A binder for this site on the Legionella 8-oxo-dGTP diphosphatase faced a chemically mixed surface. Acidic and basic side chains lay among tyrosines, histidines and small hydrophobic groups, many of them on loops. The problem was to cover the nonpolar parts while giving a partner to each polar group that lost its water.

The target sequence: MKVAVAVITDARQRILITQRSQKTTHAGYWEFPGGKLEAGEEATLALIREIEEEVGLEVLHYTFLGEVNHTYSQHRVSLLIYHVDKFSGEAYPREGQMDLRWVDANSLQQFAFPAANLEIIKLLKKQHIIYR

The starting design, a 65-residue helical minibinder: MDPAFRELYELAYFFEKVGGDREIIERYLEVFKDYLREGSLSPEDRERARELIRLMNEMIGRMEQ

In silico complex, binder last:
């Protein structure tokens, strides 16, 4: 299983996170926007599609940050992490998210994330991409 | 939480994220049911498993409608 995930930053270096709806696992937890690659779909196309679908932004520029792998009961899930630093439009919850916020990177620890998303935060810190 | 169950619990997050492949969801639904039948889970983890089963059945139901 492969998932494209966007770490979206605005001009103030804030990071976009969304809050999972009440009707989901990890209800009320926060996450980075993203979704599964469709059959035969390139990861960058999935990134662009999922970001428009979930938060209504048009991705204009992205760079690949890395891959986070998890193994669950012999299934491998690969998160393909992209930094999105240019976009058009204004973000809003399009898929029933409870909330959407632009937050400073040093505030991320104040939010509850699923375990997979915590690994993304570790990647960001390790590579010094977001934190100066 | 039991480590093996925790692994399955966190994987359910991905099922919702990717929009749910019916065959995959049905396979893991049986795994969660087996956990409940075998009785090894704490009361809290049993409730989590029941919640996940309900959610996965809803995902399957939406695919049939």
């Amino acid at each position: 299983m492969k998932v494209a995930v966007a770490v979206i930053t605005d001009a103030r270096q804030r990071i976009l996170i969304t809050q999972r709806s009440q009707k989901t696992t990890h209800a009320g937890y926060w996450e980075f926007p993203g979704g599964k690659l469709e059959a035969g779909e390139e990861a960058t196309l999935a990134l662009i599609r999922e970001i428009e679908e979930e938060v209504g932004l048009e991705v204009l520029h992205y760079t690949f940050l890395g891959e986070v792998n998890h193994t669950y009961s012999q299934h491998r899930v690969s998160l393909l992490i992209y930094h999105v630093d240019k976009f058009s439009g204004e973000a809003y919850p399009r898929e029933g998210q409870m909330d959407l916020r632009w937050v400073d990177a040093n505030s991320l620890q104040q939010f509850a994330f699923p375990a997979a998303n915590l690994e993304i935060i570790k990647l960001l810190k390790k590579q010094h991409i977001i934190y100066r | 939480m039991d480590p093996a169950f925790r692994e399955l619990y966190e994987l359910a997050y991905f099922f919702e994220k990717v929009g749910g492949d019916r065959e995959i969801i049905e396979r893991y639904l049986e795994v969660f049911k087996d956990y409940l039948r075998e009785g090894s889970l704490s009361p809290e983890d049993r409730e989590r498993a029941r919640e996940l089963i309900r959610l996965m059945n809803e995902m399957i139901g939406r695919m049939e409608q």

All structures and effects here came from computational prediction, and none was measured. Each round was compared with the parent sequence, meaning the best design up to that point.

## Round 1: Y9F/E16D/I53Q

The changes fell on binder Y9 and E16 in helix 1 and I53 in helix 3. Their original contacts were unknown, since the starting design could not be placed reliably. The predicted consequence was stronger binding, and this variant became the parent sequence.

F9 lay against target H26 and Y29. D16 formed a salt bridge with target R20, touched T24 and hydrogen-bonded to T25, while Q53 found no lasting partner. The helix 1 changes plausibly anchored the binder, although neither was tested alone.

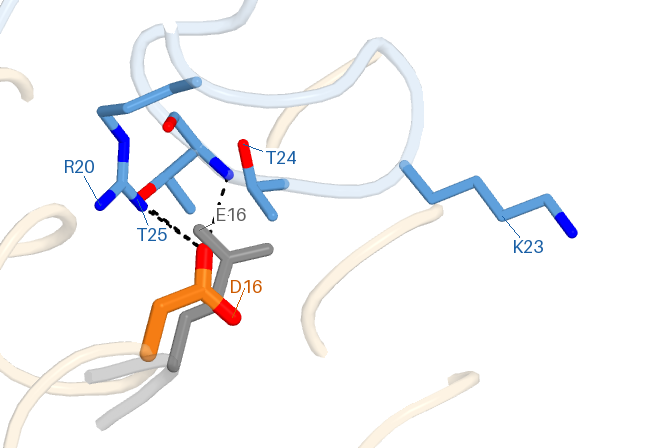
E16D near target R20, K23, T24 and T25, with the old side chain gray, the new one orange and target residues blue. Only one of the repeated predictions is pictured each time, with dashes for its possible hydrogen bonds; a bond that most other predictions lack is treated as absent in the text.

## Round 2: L11P/Y13H/D16N

In helix 1, L11 had touched target Y72, and D16 had held target R20, T24 and T25. Binder Y13 had sat among target R20, H26, P114 and A116, hydrogen-bonding to E31 and N117. Predicted binding was greatly diminished, so the parent sequence stayed.

No reliable binding mode remained. Proline probably disrupted the helix, while asparagine removed the salt bridge's negative charge and histidine shortened the reach of position 13.

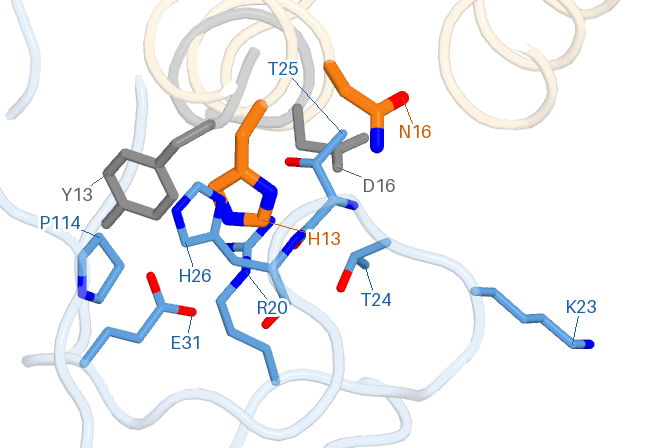
Y13H and D16N laid onto the earlier pose, near target R20, T25, H26 and E31.

## Round 3: F9V/E10A/A12L

F9 had contacted target H26 and Y29, E10 had hydrogen-bonded to target H26 and the A115 backbone, and A12 had met target T25. The mutant was expected to bind far less avidly than the parent sequence and was dropped.

It too could not be placed with confidence. Loss of the aromatic ring, loss of the hydrogen bonds or crowding by leucine could each have contributed.

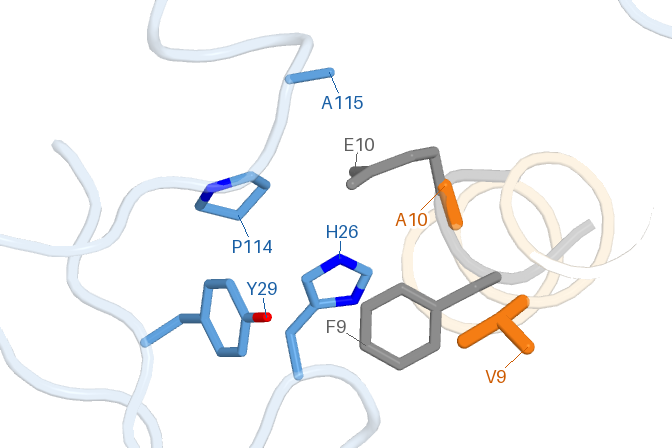
E10A and F9V laid onto the earlier pose, near target H26, Y29, P114 and A115.

## Round 4: F14L

F14 in helix 1 had rested against target H70, Y72, V77 and A116. The binder carrying F14L outperformed the parent sequence in predicted binding and replaced it.

Leucine kept target H70 and V77, and binder V18 moved from target K36 to V77. A smaller, branched side chain may have fitted this patch more comfortably, even though it touched less of it.

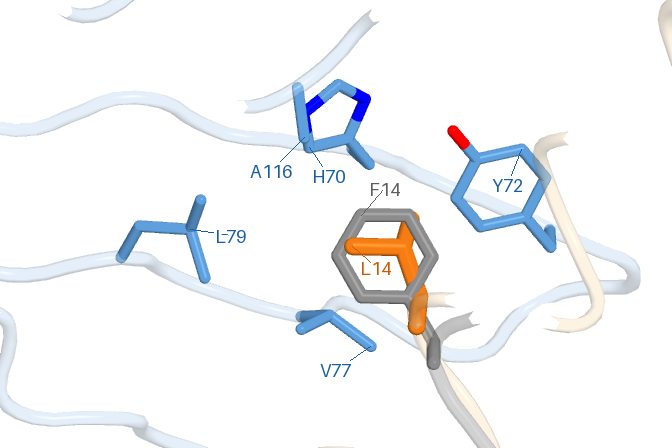
F14L among target H70, Y72, V77, L79 and A116.

## Round 5: A4L/L36Q

Neither A4 in helix 1 nor L36 in helix 2 had made consistent contact with the target. The computed consequence was much stronger binding, and both changes were carried forward.

The new residues also lacked steady partners, but the binder shifted. Its E7 and L11 reached target S73, its A12 regained a backbone hydrogen bond to target T25, and its E10 released target H26 and A115. An indirect effect on the helical bundle was possible, but the contacts did not explain the shift.

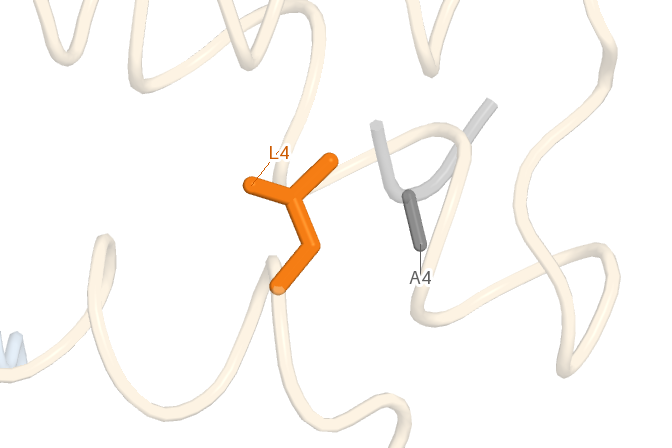
A4L with the old binder laid onto the new pose and no target residue close enough to draw.

## Round 6: Y13T/L29Q

Y13 had contacted target R20, H26, Y72 and P114 and hydrogen-bonded to E31. L29 in binder helix 2 had leaned on target K23 and T24. Modelled binding was sharply diminished, and the changes were discarded.

The complex had no dependable arrangement. Threonine, short and a poor helix former, probably could not replace the ring, though L29Q may have shared the blame.

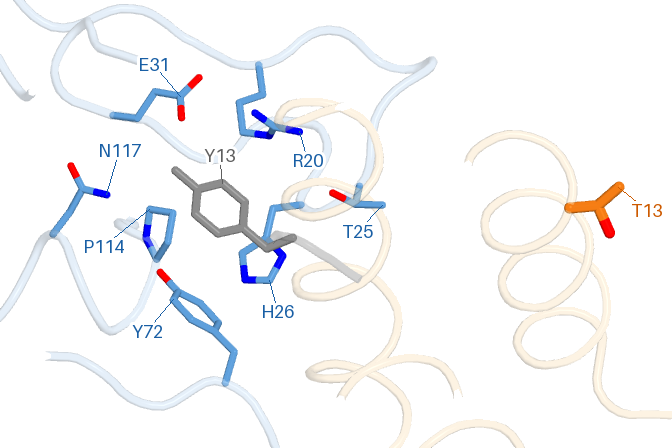
Y13T laid onto the earlier pose, near target R20, H26, E31, Y72 and P114.

## Round 7: Y13Q

The same tyrosine, with its ring contacts and hydrogen bond to target E31, was changed alone. The mutant was predicted to bind far less avidly than the parent sequence and was not kept.

Glutamine retained only target P114. Binder K17 and N57 also lost hydrogen bonds to target G34 and S73, respectively, suggesting that the tyrosine both filled its pocket and helped position the rest of the interface.

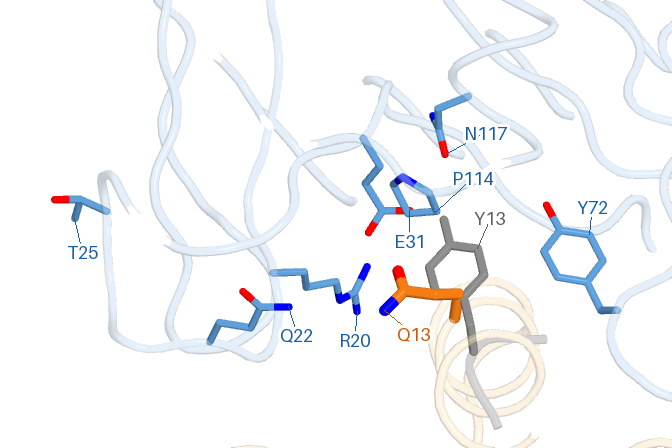
Y13Q near target R20, E31, Y72 and P114.

## Round 8: Y13W/L14I

Y13 had occupied the pocket by target E31, and its neighbor L14 had touched target Y72 and V77. This binder fell far short of the parent sequence in predicted binding and was set aside.

Tryptophan still hydrogen-bonded to target E31 but exchanged Y72 for L79 and A116, while isoleucine added target H70. The binder shifted, regaining its E10 contacts and pulling its E7 and L11 off target S73. The larger ring or isoleucine's branching may have forced that move.

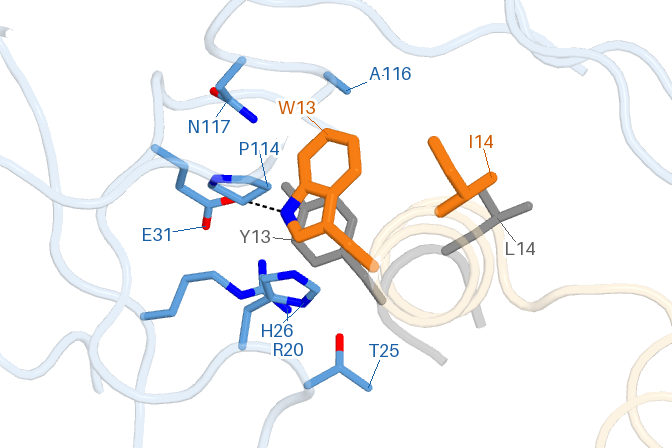
Y13W and L14I with target R20, H26, E31, P114 and A116.

## Round 9: G61S

G61 in helix 3 had only grazed target H75. The predicted consequence was much weaker binding, so glycine stayed.

Serine made no lasting contact, and the binder again shifted, with its E10 engaged and its E7 and L11 off target S73. Perhaps even a small side chain here interfered with the approach of helix 3.

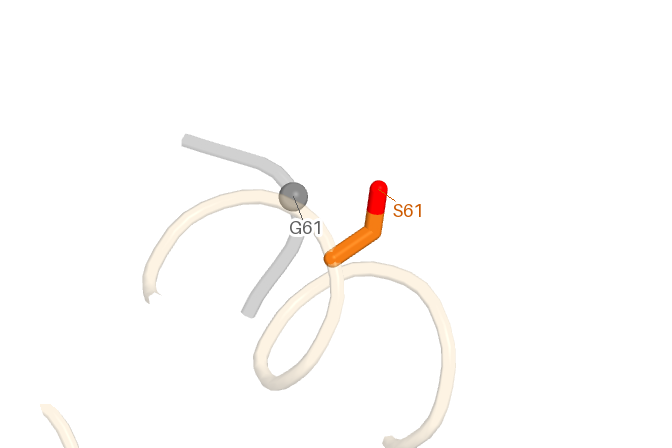
G61S with the old binder laid onto the new pose and no target residue close enough to draw.

## Round 10: L11N/L14M

L11 had rested on target S73, and L14 on target Y72 and V77. Computed binding was greatly diminished, and both leucines were retained.

N11 hydrogen-bonded to target H70 and touched Y72, while binder M14 met target H70, Y72 and V77. The pose shifted and the binder's E10 contacts returned once more, suggesting that they marked a less favorable placement.

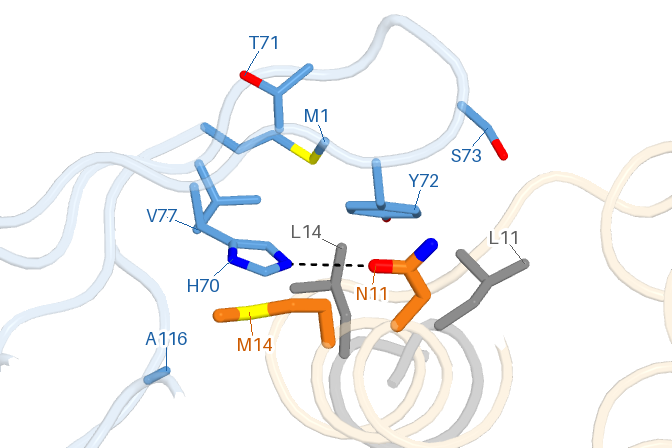
L14M and L11N near target H70, Y72, S73 and V77.

## Round 11: F9Q/I60P

F9 had covered target H26 and Y29, and I60 in helix 3 had touched target H75. The mutant was expected to bind much less avidly than the parent sequence and was dropped.

Q9 kept target H26 but lost Y29, and P60 still reached target H75. The missing aromatic contact, a helix strained by proline, or both were likely causes.

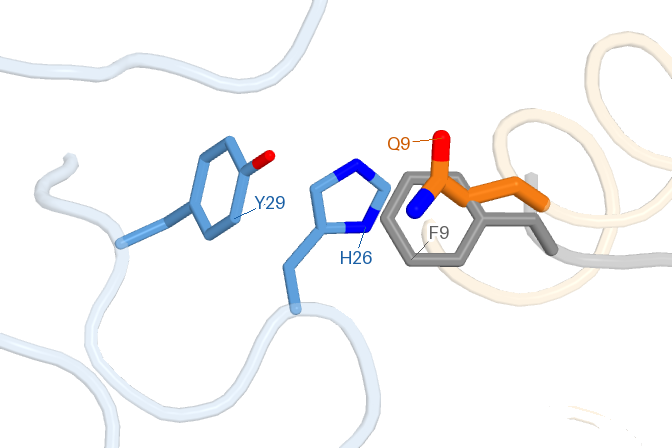
F9Q beside target H26 and Y29.

## Round 12: F9Q/K17W

The change at F9, the partner of target H26 and Y29, was paired with one at K17 in helix 1. That lysine had formed a salt bridge with target E31 and a hydrogen bond to the G34 backbone, close to the like charge of R20. This binder greatly underperformed the parent sequence in the prediction and was discarded.

Q9 only brushed target H26, and W17 lay against target V3, V5 and L79. The new hydrophobic contacts apparently did not repay the combined losses.

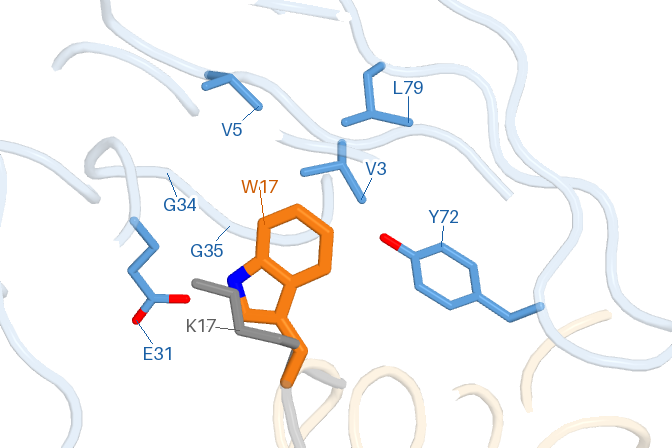
K17W among target V3, V5, E31, G34 and L79.

## Round 13: F9K/L55R/I60L

F9 had contacted target H26 and Y29, and I60 target H75, while L55 in helix 3 had no regular partner. The modelled consequence was much weaker binding, leaving the parent sequence in place.

No trustworthy pose emerged. Lysine may have suited the aromatic patch poorly, but the helix 3 changes could also have disturbed the bundle.

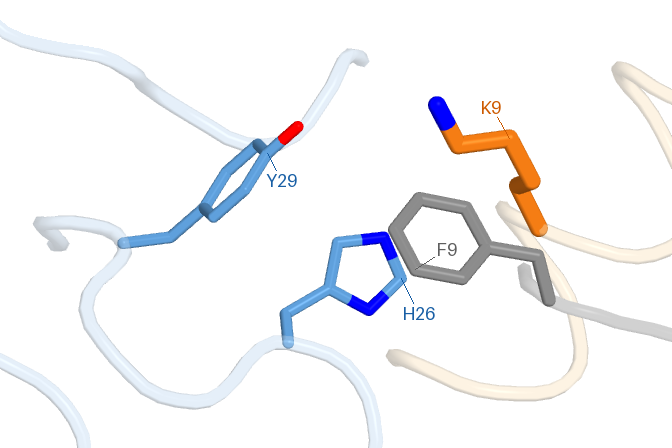
F9K beside target H26 and Y29.

## Round 14: F32E/A49V

F32 in helix 2 and A49 in helix 3 had made no persistent target contacts. Predicted binding was enhanced, and this variant became the parent sequence.

Neither new residue engaged the target, so the contacts left the gain unexplained. Binder E7 lost its hydrogen bond to target S73, which suggested that this bond was dispensable.

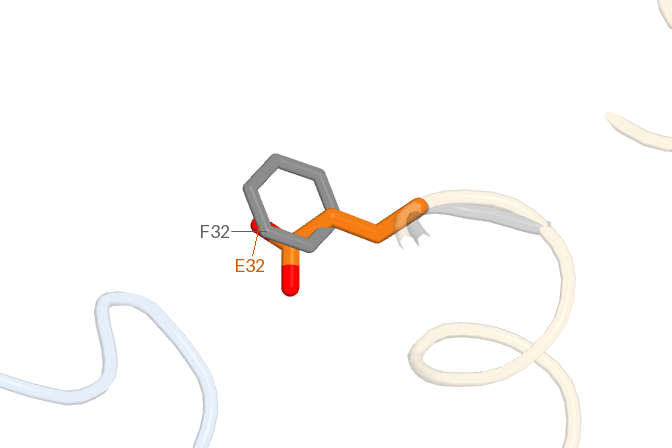
F32E, with no target residue close enough to draw.

## Round 15: F9Y/K17R/N57D

F9 had touched target H26 and Y29, and K17 had held target E31 and G34. N57 in binder helix 3 had hydrogen-bonded to target S73 and H75 and touched Q74. The mutant was predicted to bind far less avidly than the parent sequence and was not kept.

Y9 still met target H26 and now hydrogen-bonded to Y29. R17 kept the salt bridge but switched its backbone bond to target F32, and D57 kept target S73 while trading Q74 and H75 for Y72. Together, these conservative changes probably upset a closely fitted polar network.

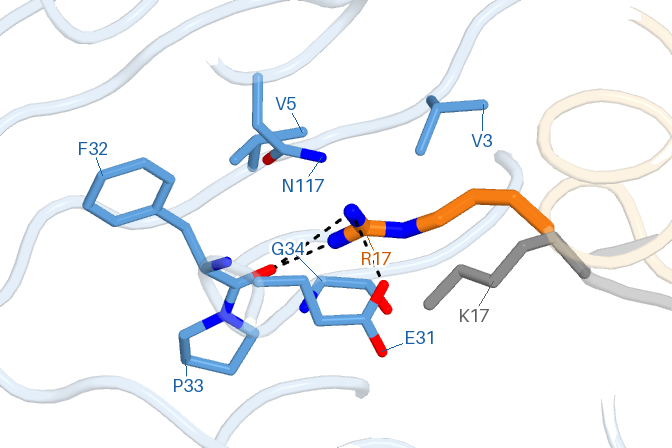
K17R near target E31, F32, P33 and G34.

## Round 16: F9L/L14Y/N57D

F9 had met target H26 and Y29, L14 had touched target Y72, H75 and V77, and N57 had held the target's S73 to H75 loop. This binder trailed the parent sequence by a wide margin in predicted binding and was dropped.

L9 lost target Y29, Y14 reached target H70, V77, L79 and A116, and D57 again lost target H75. The result fitted a preference for leucine over a ring at position 14, without isolating it.

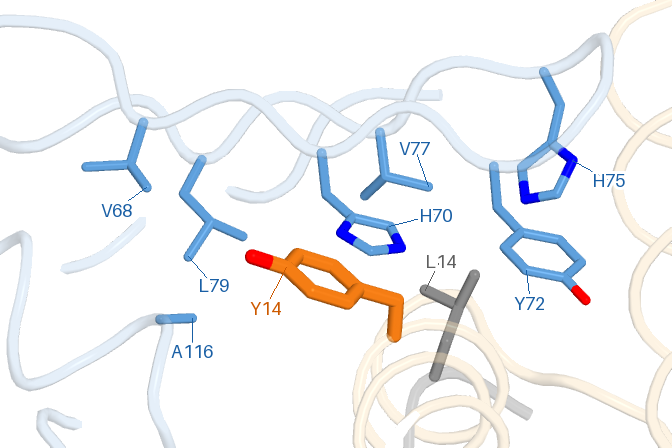
L14Y among target H70, Y72, V77, L79 and A116.

## What the predictions favored

The best design came from round 14. It carried A4L/Y9F/F14L/E16D/F32E/L36Q/A49V/I53Q and was predicted to bind far better than the start, with a confidently modelled interface.

Its sequence: MDPLFRELFELAYLFDKVGGDREIIERYLEVEKDYQREGSLSPEDRERVRELQRLMNEMIGRMEQ

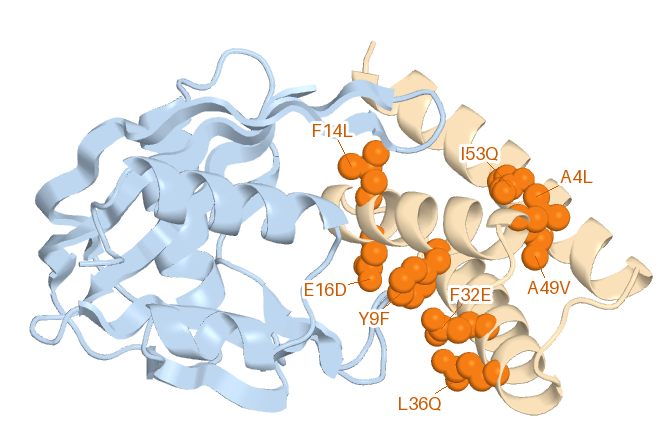
The final complex, with the target pale blue, the binder pale orange and side chains that differ from the start as orange spheres.

Binder helix 1 carried most of the interface. Single changes gave the clearest evidence there, favoring tyrosine at 13, with its ring enclosed and a hydrogen bond to target E31, and leucine at 14 against target V77. Combined changes pointed to phenylalanine at 9 for target H26 and Y29, leucine at 11 for target S73, aspartate at 16 for target R20 and T25, and lysine at 17 for target E31 and G34. In helix 3, the predictions favored glycine at 61 and, less certainly, asparagine at 57 and isoleucine at 60 along the target's S73 to H75 loop.

They disfavored variants that put proline in a helix, resized Y13, replaced F9 or removed a salt bridge, even when new contacts appeared. Positions outside the interface also deserved attention, since two of the predicted gains came entirely from residues without steady target contacts.